# Changes to a Minibinder Against a Bacterial Restriction Endonuclease

Target, a bacterial restriction endonuclease: MSESVLTKQAIERLSSDFEIKQEVIGHNAFYNKDVRIDLMLRAKPHLVQHGFINEWFGVECKWAEGVNGQTAKTTKAVWQAITYAQSTFNINGAISVPRFVAVLTPNLEPLIEQHISTLLQLSLYGCVARMYFYKDGNWGIKFASIYSRSGPSIGEYYVSKRQLPKYRAGSIA

Starting minibinder: SLEYVLKEKKEDFKEVIEFGKKVKQLFLLLGNLAGAKMADEKLKEKLKDLEEFFKEEIKKAKAQ

This is the structural model for those sequences.
Amino acid sequence: MSESVLTKQAIERLSSDFEIKQEVIGHNAFYNKDVRIDLMLRAKPHLVQHGFINEWFGVECKWAEGVNGQTAKTTKAVWQAITYAQSTFNINGAISVPRFVAVLTPNLEPLIEQHISTLLQLSLYGCVARMYFYKDGNWGIKFASIYSRSGPSIGEYYVSKRQLPKYRAGSIA
Amino acid sequence: SLEYVLKEKKEDFKEVIEFGKKVKQLFLLLGNLAGAKMADEKLKEKLKDLEEFFKEEIKKAKAQ
């Protein structure tokens, strides 16, 4: 119930900025397993014009409210995200690897926020991120590390409809 | 309470350790040696943090 509500809210808030595909089927060749990701997003032209990438990326929605099990639930979600980032998906009849995969959760207690940050740091080179909503309804995407090469990096923030930094290591607006 | 905070902290570190080992194994499987080395270095760092945390909590419990 709560995860379906989170996913519905995410689609509502993101559809003005992104093309969205739901329940996208993929395959992980390393574990030889079929996978399914909650959402695949591709930025609409207005975001691409401002420097957002023009490639599909994944979003895994995870509801993690409650006192018990939040640590395990968020750990599983980040592990799923790194696994999906190493997987191919059938998107509109084409096979593609997502540019990155973000875990989307509601706002969490500080200890669990620290936990996710640690997991992202451990996942350096895994192409995983955290996605979240601000109180004003804008979205943000945060990566664990900074690269001088292509790829997602820590410290980049995306605020819908106002300013979108380019995907670069170390950029903070 | 203190007991609740210690329990939550222990579970967080347990999950971090297990996750770090899995990530290292995945990067080795992918041939990503830089990623595996970085995961291993960060895991060692977090294990040191865990040791220091419990040492300090034991000191606090013995002092009061």

Every structure described here, and every gain, loss or tie, was computed rather than measured.

## 1. Phe19Glu + Lys22Leu

Phe19Glu + Lys22Leu was predicted to be very harmful relative to the starting design, which remained the reference. In the binder's first helix, Phe19 had nestled among target Thr75, Val78, Trp79, Leu119 and Leu122, while Lys22 lay against Trp79. The mutant could not be placed reliably on the target. A carboxylate probably suited this largely nonpolar patch poorly, although the changes were not separated.

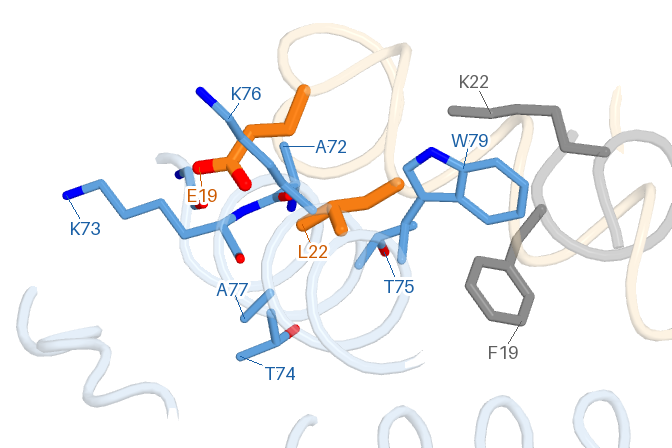
Phe19Glu + Lys22Leu laid onto the earlier pose near target Ala72, Thr75 and Trp79, with old side chains gray, new ones orange and target residues blue. Throughout, dashed lines are the polar contacts of just the one model drawn; the description keeps to bonds found in a majority of the models.

## 2. Phe19Arg + Ala39Arg

This pair came out far behind in the prediction and was dropped. Binder Ala39, in the second helix, had only grazed target Leu122, which Phe19 also touched. No dependable binding geometry emerged. Burying positive charge here may have been costly, but either arginine could have been responsible.

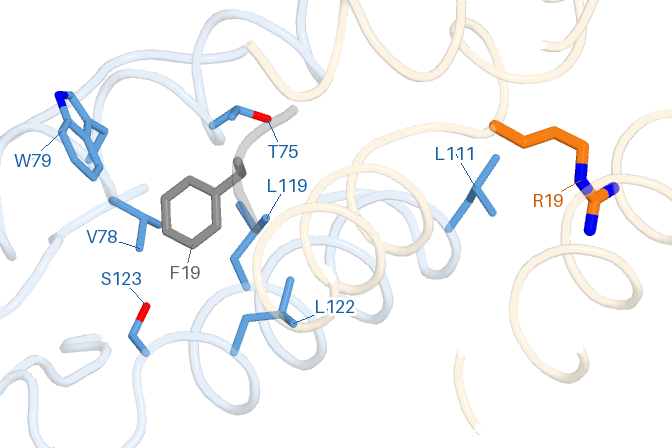
Phe19Arg laid onto the earlier pose near target Val78, Trp79, Leu119 and Leu122.

## 3. Phe19Glu

Alone, Phe19Glu was predicted to destabilize the complex, and the reference stood. The binder's position was again uncertain, so this change sufficed to unsettle the model, presumably by trading a broad hydrophobic ring for a charge that prefers water. The loss was smaller than when Lys22Leu accompanied it.

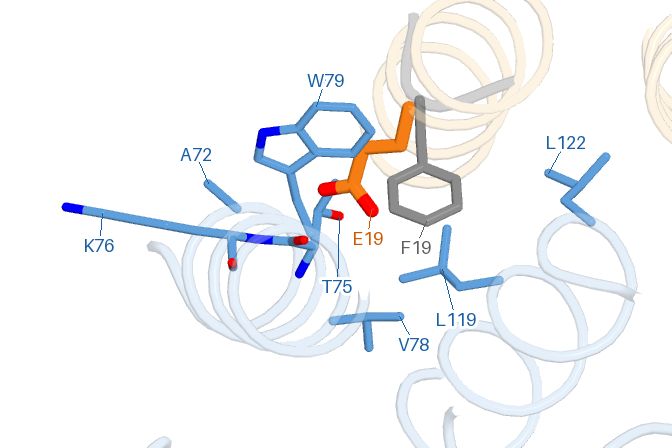
Phe19Glu laid onto the earlier pose near target Thr75, Val78, Trp79 and Leu122.

## 4. Tyr4Phe

Tyr4Phe was predicted to be harmless but no improvement, and was not kept. Near the binder's amino terminus, Tyr4 had rested on target Val67, whereas phenylalanine found no lasting partner. Binder Asp12 lost its hydrogen bond to target Thr71, and binder Leu43 gained contact with target Leu122. These shifts may have offset one another.

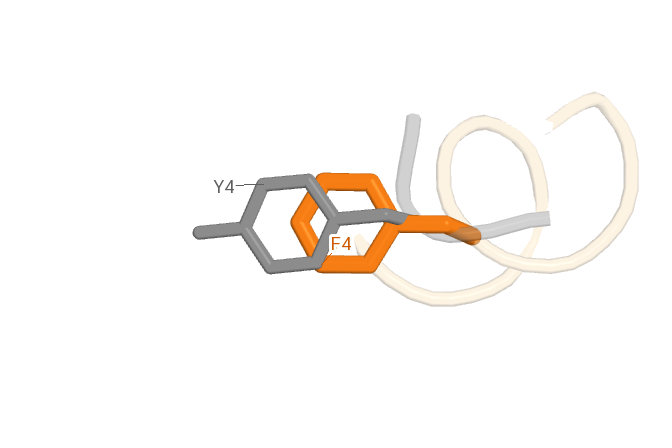
Tyr4Phe, with the old binder laid onto the new pose and no target residue near enough to draw.

## 5. Asp12Tyr

The Asp12Tyr mutant was expected to be a stronger binder and became the reference. In the first helix, Asp12 had hydrogen-bonded to target Thr71. Tyrosine instead lay against target Thr71, Leu111, Ile112 and His115, and hydrogen-bonded to the backbone of Leu111 and Ile112. Binder Tyr4 and Glu8 also reached target Leu111. Covering this nonpolar surface probably outweighed the contacts lost farther along the helix, at binder Val23, Phe27 and Leu29.

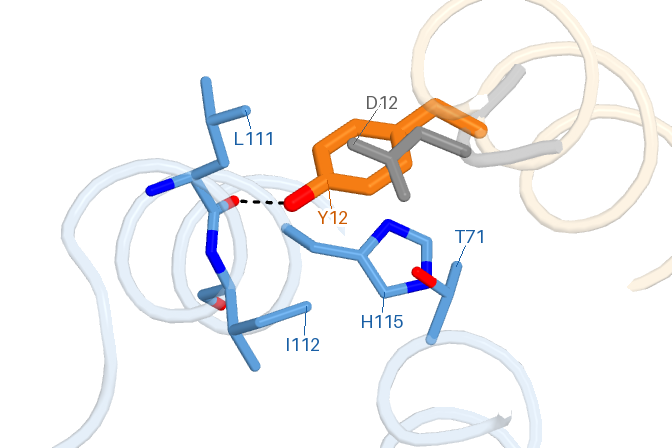
Asp12Tyr with target Thr71, Leu111, Ile112 and His115.

## 6. Leu26Met + Leu30Ile

Leu26Met + Leu30Ile came out behind in the prediction and was discarded. Late in the binder's first helix, Met26 kept target Trp79 and added Ile82 and Gln86, while Ile30 kept target Phe30. Both positions, however, lost target Tyr125, which the leucines had touched. Uncovering that aromatic ring may have cost more than the new contacts returned.

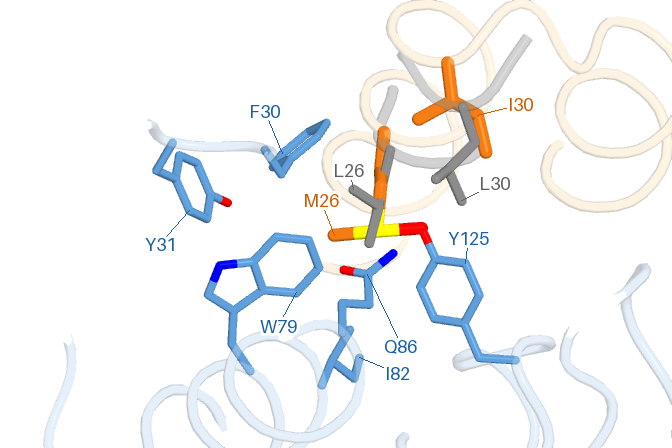
Leu26Met + Leu30Ile with target Phe30, Trp79, Ile82, Gln86 and Tyr125.

## 7. Phe27Met + Lys42Tyr

Together, Phe27Met and Lys42Tyr were predicted to be harmful, so the reference was unchanged. Binder Phe27 had touched target Leu124 and Tyr125, but methionine kept only Tyr125. In the second helix, Lys42 had spanned target Leu122 and Leu124, but tyrosine kept only Leu122. Losing Leu124 from both sides offered a plausible explanation, without showing which change was at fault.

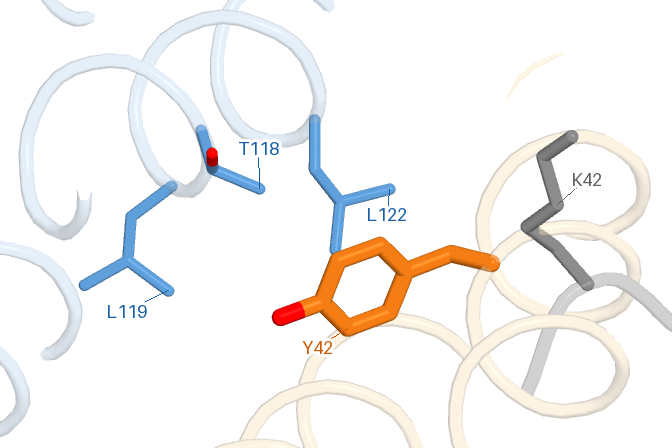
Lys42Tyr with target Thr118, Leu119 and Leu122, the old binder laid onto the new pose.

## 8. Leu30Arg

The prediction for Leu30Arg was essentially a tie, and leucine was retained. Arginine stayed against target Phe30, gave up Tyr125 and formed a hydrogen bond to Gln86. A long side chain with a polar tip apparently could exchange nonpolar contact for a polar one here at little cost.

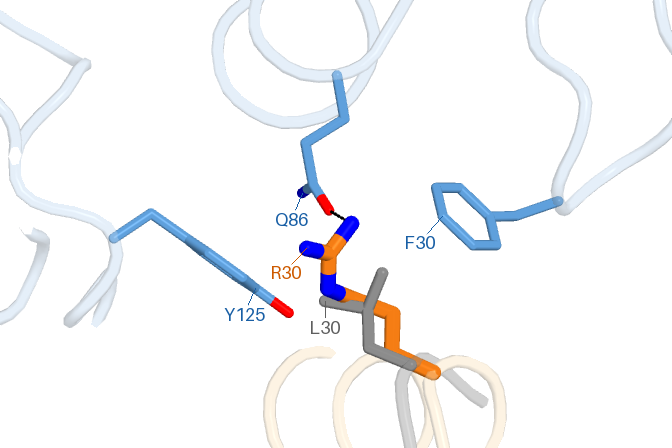
Leu30Arg with target Phe30, Gln86 and Tyr125.

## 9. Phe19Gln

Phe19Gln was predicted to destabilize the complex severely and was rejected. In the current reference, binder Phe19 touched target Ile82 as well as its original partners. With glutamine, the model settled on no trustworthy arrangement. Since glutamine is uncharged, the patch seemed to need hydrophobic bulk, and neutrality alone was not enough.

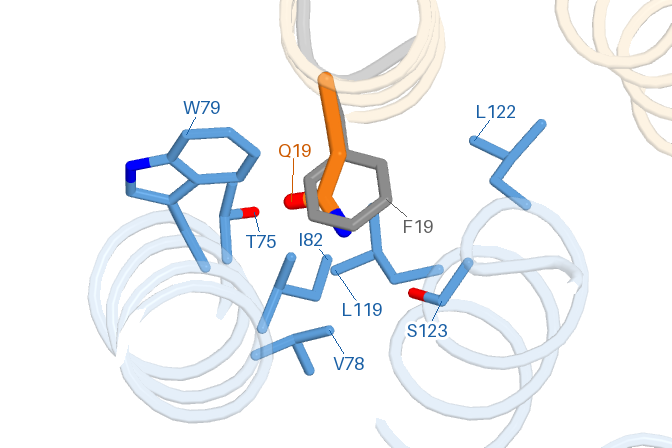
Phe19Gln with target Val78, Trp79, Ile82, Leu119 and Leu122.

## 10. Glu15Pro + Leu50Met

With Glu15Pro + Leu50Met, the design was expected to be a weaker binder, and neither change was adopted. Binder Glu15 had touched target Thr71, Ala72 and Thr75, hydrogen-bonding to the last. Proline lost that bond and the Ala72 contact, and neighboring binder Val16 left target Thr118. Met50 lacked even the faint contact Leu50 had made with Thr118. Proline cannot donate a backbone hydrogen bond and may have distorted the first helix, though its effect was not isolated.

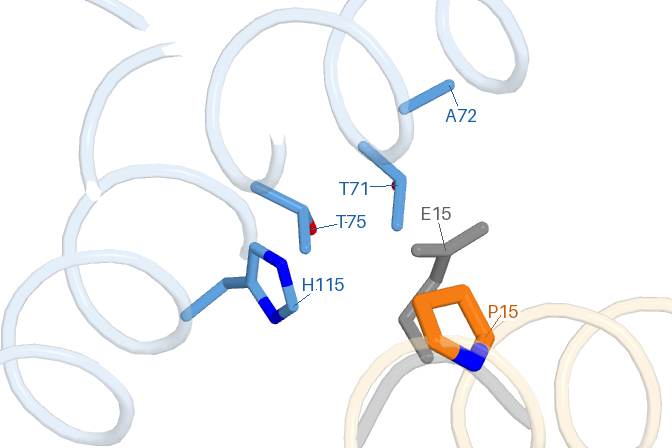
Glu15Pro with target Thr71, Ala72, Thr75 and His115.

## 11. Tyr4His + Phe19Gln

Tyr4His + Phe19Gln fell far behind in the prediction and was set aside. In the reference, binder Tyr4 hydrogen-bonded to target Glu109 and leaned on Leu111, but the mutant's placement was too doubtful to assign contacts. Phe19Gln alone had already caused a large loss, so little could be learned about histidine beyond its failure to compensate.

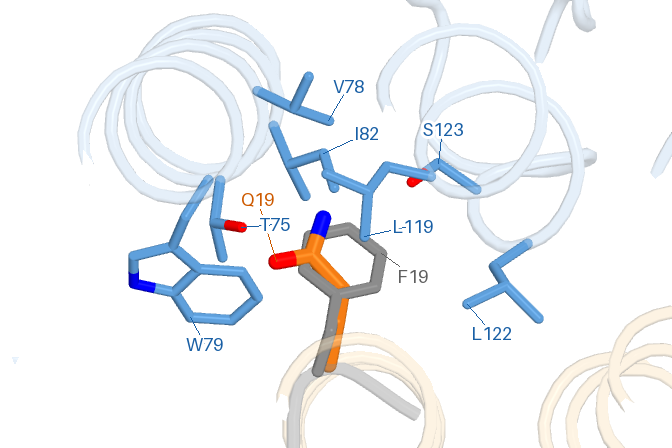
Phe19Gln in the double mutant, with target Thr75, Trp79, Leu119 and Leu122.

## 12. Glu8Met + Phe27Met

Glu8Met + Phe27Met was predicted to stabilize the complex, and both changes entered the reference. Binder Glu8 had touched target Leu111 and hydrogen-bonded to Thr71. Methionine kept the Leu111 contact, plausibly as a better match for a nonpolar neighbor, while binder Glu11 took over the bond to Thr71. Met27 touched both target Leu124 and Tyr125, as phenylalanine had, although it had lost Leu124 when paired with Lys42Tyr. Neither change could be credited separately.

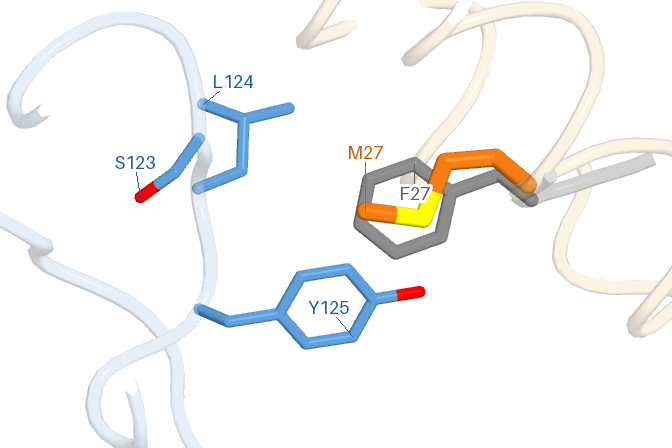
Phe27Met with target Ser123, Leu124 and Tyr125.

## 13. Leu43Phe + Glu57Phe

The prediction rated Leu43Phe + Glu57Phe very harmful, and the reference stood. In the binder's second helix, Leu43 had met target Leu122, and Glu57 had met target Leu111. With both rings installed, no reliable complex was obtained. Crowding was one possibility, but there were no dependable contacts to confirm it.

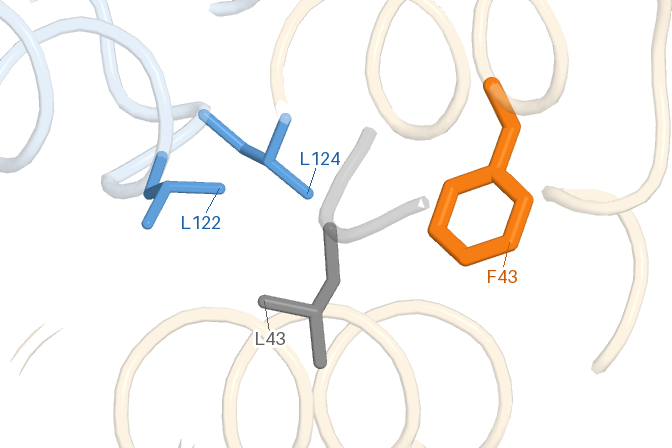
Leu43Phe laid onto the earlier pose near target Leu122 and Leu124.

## 14. Phe19Ile + Val23Leu

Phe19Ile + Val23Leu came out behind in the prediction and was not carried forward. Binder Ile19 still reached target Thr75, Trp79 and Leu119, but missed Val78, Ile82 and Leu122. One turn along, Leu23 kept target Ser123 and lost the Leu124 contact that valine had made. Unlike the polar replacements at position 19, this mutant retained a defined interface, yet the smaller isoleucine seemed to underfill the patch.

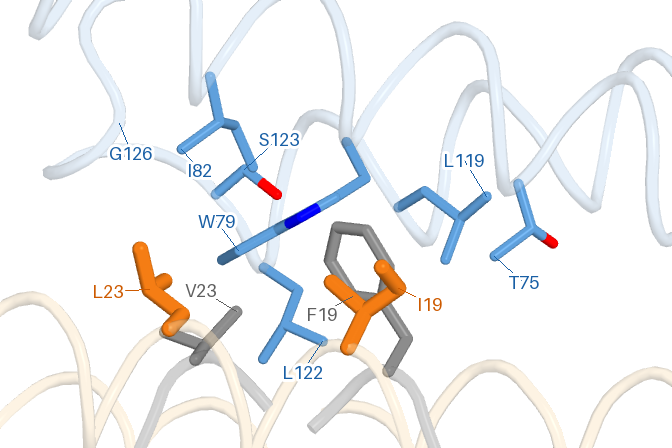
Phe19Ile + Val23Leu with target Thr75, Trp79, Ile82, Leu119, Leu122 and Ser123.

## 15. Leu43Phe + Leu50Gln

This pair was predicted to destabilize the complex and was dropped. Binder Phe43 only brushed target Leu122, where leucine had sat snugly. Gln50 exchanged a marginal contact with target Thr118 for a hydrogen bond to Gln114, and binder Val16 also lost Thr118. The new bond, competing with water, perhaps could not repay the looser packing.

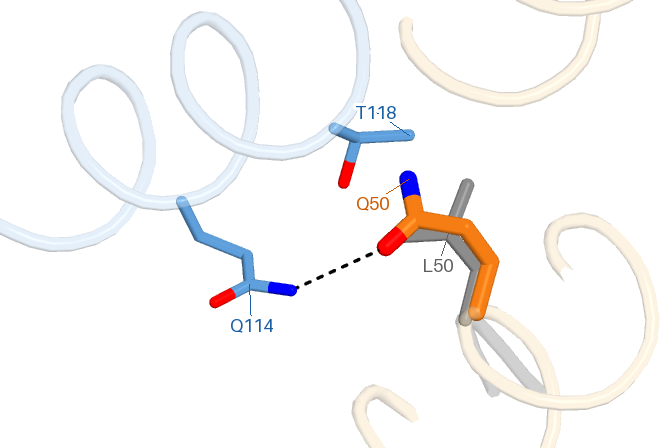
Leu50Gln with target Gln114 and Thr118.

## 16. Tyr12Glu

Tyr12Glu was expected to give a weaker binder, so tyrosine stayed. Glutamate kept only target His115, losing Thr71, Leu111, Ile112 and the backbone hydrogen bonds. Binder Lys9 gained a hydrogen bond to target Gln114, but binder Glu15 lost its bond to Thr75. As with the original aspartate, an acidic side chain appeared ill suited to covering the nonpolar surface around target Leu111.

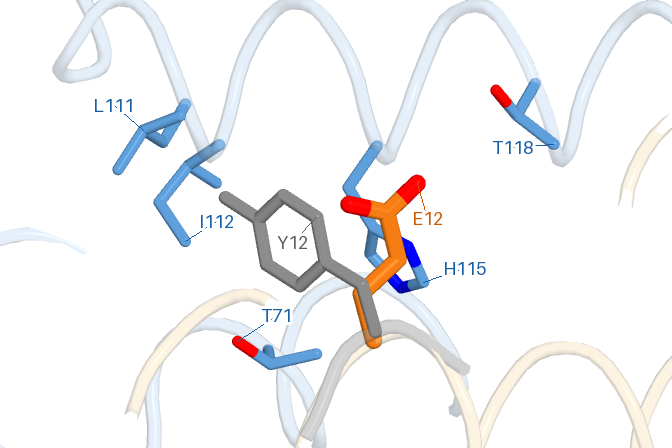
Tyr12Glu with target Thr71, Leu111, Ile112 and His115.

## 17. Tyr12Ile + Leu30Gln

Tyr12Ile + Leu30Gln came out far ahead in the prediction and became the reference. Binder Ile12 kept target Leu111 and His115 but gave up Thr71, Ile112 and the backbone hydrogen bonds. Binder Met8 now reached target Ile112, and binder Phe54 reached Leu111. Gln30, like leucine, touched target Phe30, and it added a hydrogen bond to Gln86.

A compact side chain at position 12 may have let its neighbors close around the target. Arg30 had bonded to Gln86 without benefit, so that bond was not an obvious explanation, and the gain could be assigned only to the pair.

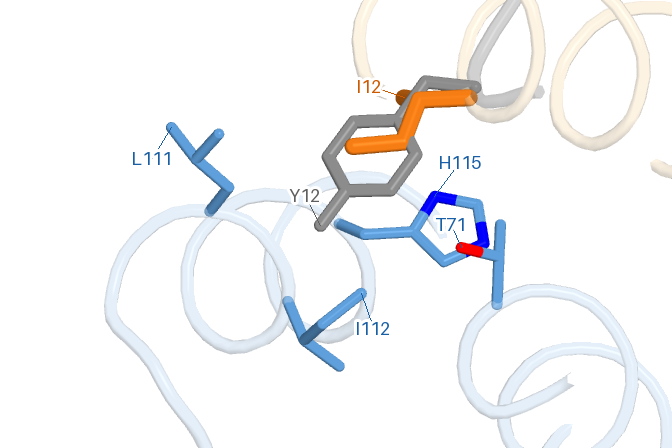
Tyr12Ile with target Thr71, Leu111, Ile112 and His115.

## 18. Ile12Val + Leu29Trp

Ile12Val + Leu29Trp was predicted to be harmless, with no clear gain, and was not adopted. The shorter binder Val12 kept target His115 but lost Leu111. Trp29 kept target Phe30 and exchanged Tyr31 for Ala29. Binder Leu26 shifted from target Tyr31 to Phe30, which binder Gln30 no longer touched. The contacts did not reveal whether both changes were neutral or canceled each other.

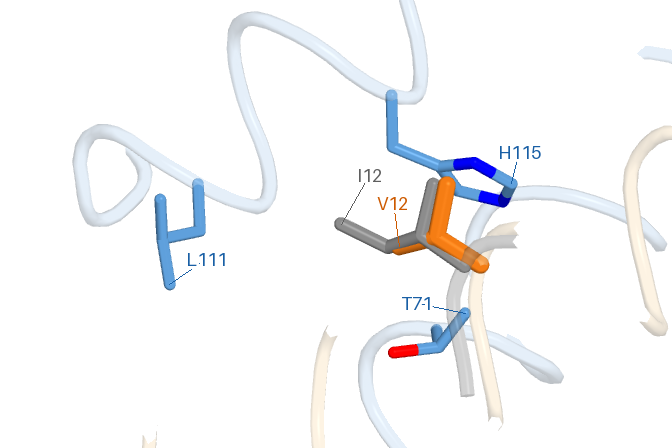
Ile12Val with target Thr71, Leu111 and His115.

## What this target wants from a binder

The best design carried Glu8Met + Asp12Ile + Phe27Met + Leu30Gln. It came out far ahead of the start in the prediction, with a confidently modelled interface.

Final minibinder: SLEYVLKMKKEIFKEVIEFGKKVKQLMLLQGNLAGAKMADEKLKEKLKDLEEFFKEEIKKAKAQ

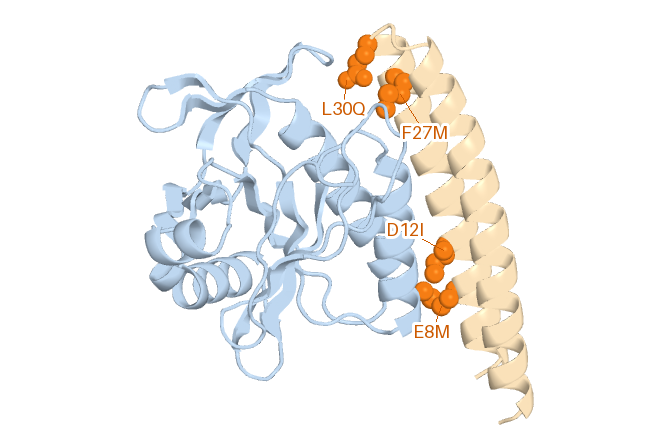
The final complex, with the target pale blue, the binder pale orange and side chains that differ from the start as orange spheres.

Above all, the predictions favored phenylalanine at binder position 19, covering target Thr75, Val78, Trp79, Ile82, Leu119 and Leu122. Around target Leu111, Ile112 and His115, they favored nonpolar packing from binder Met8 and Ile12, supported by Tyr4, Phe53 and Phe54. Tyrosine also served at position 12, where acidic residues did worse.

Toward target Leu122, Leu124 and Tyr125, the favored design used the flexible or aliphatic side chains of binder Met27, Lys42 and Leu43, while Leu26 lay against target Trp79. Polar groups fitted where they had partners: binder Glu11 with target Thr71, Glu15 with Thr75, Gln30 with Gln86, and Lys46 with Gln121.

The predictions argued against charged or polar residues at binder position 19. More tentatively, because these changes were tested only in pairs, they disfavored isoleucine at 19, proline at 15, and aromatic rings at 42, 43 and 57.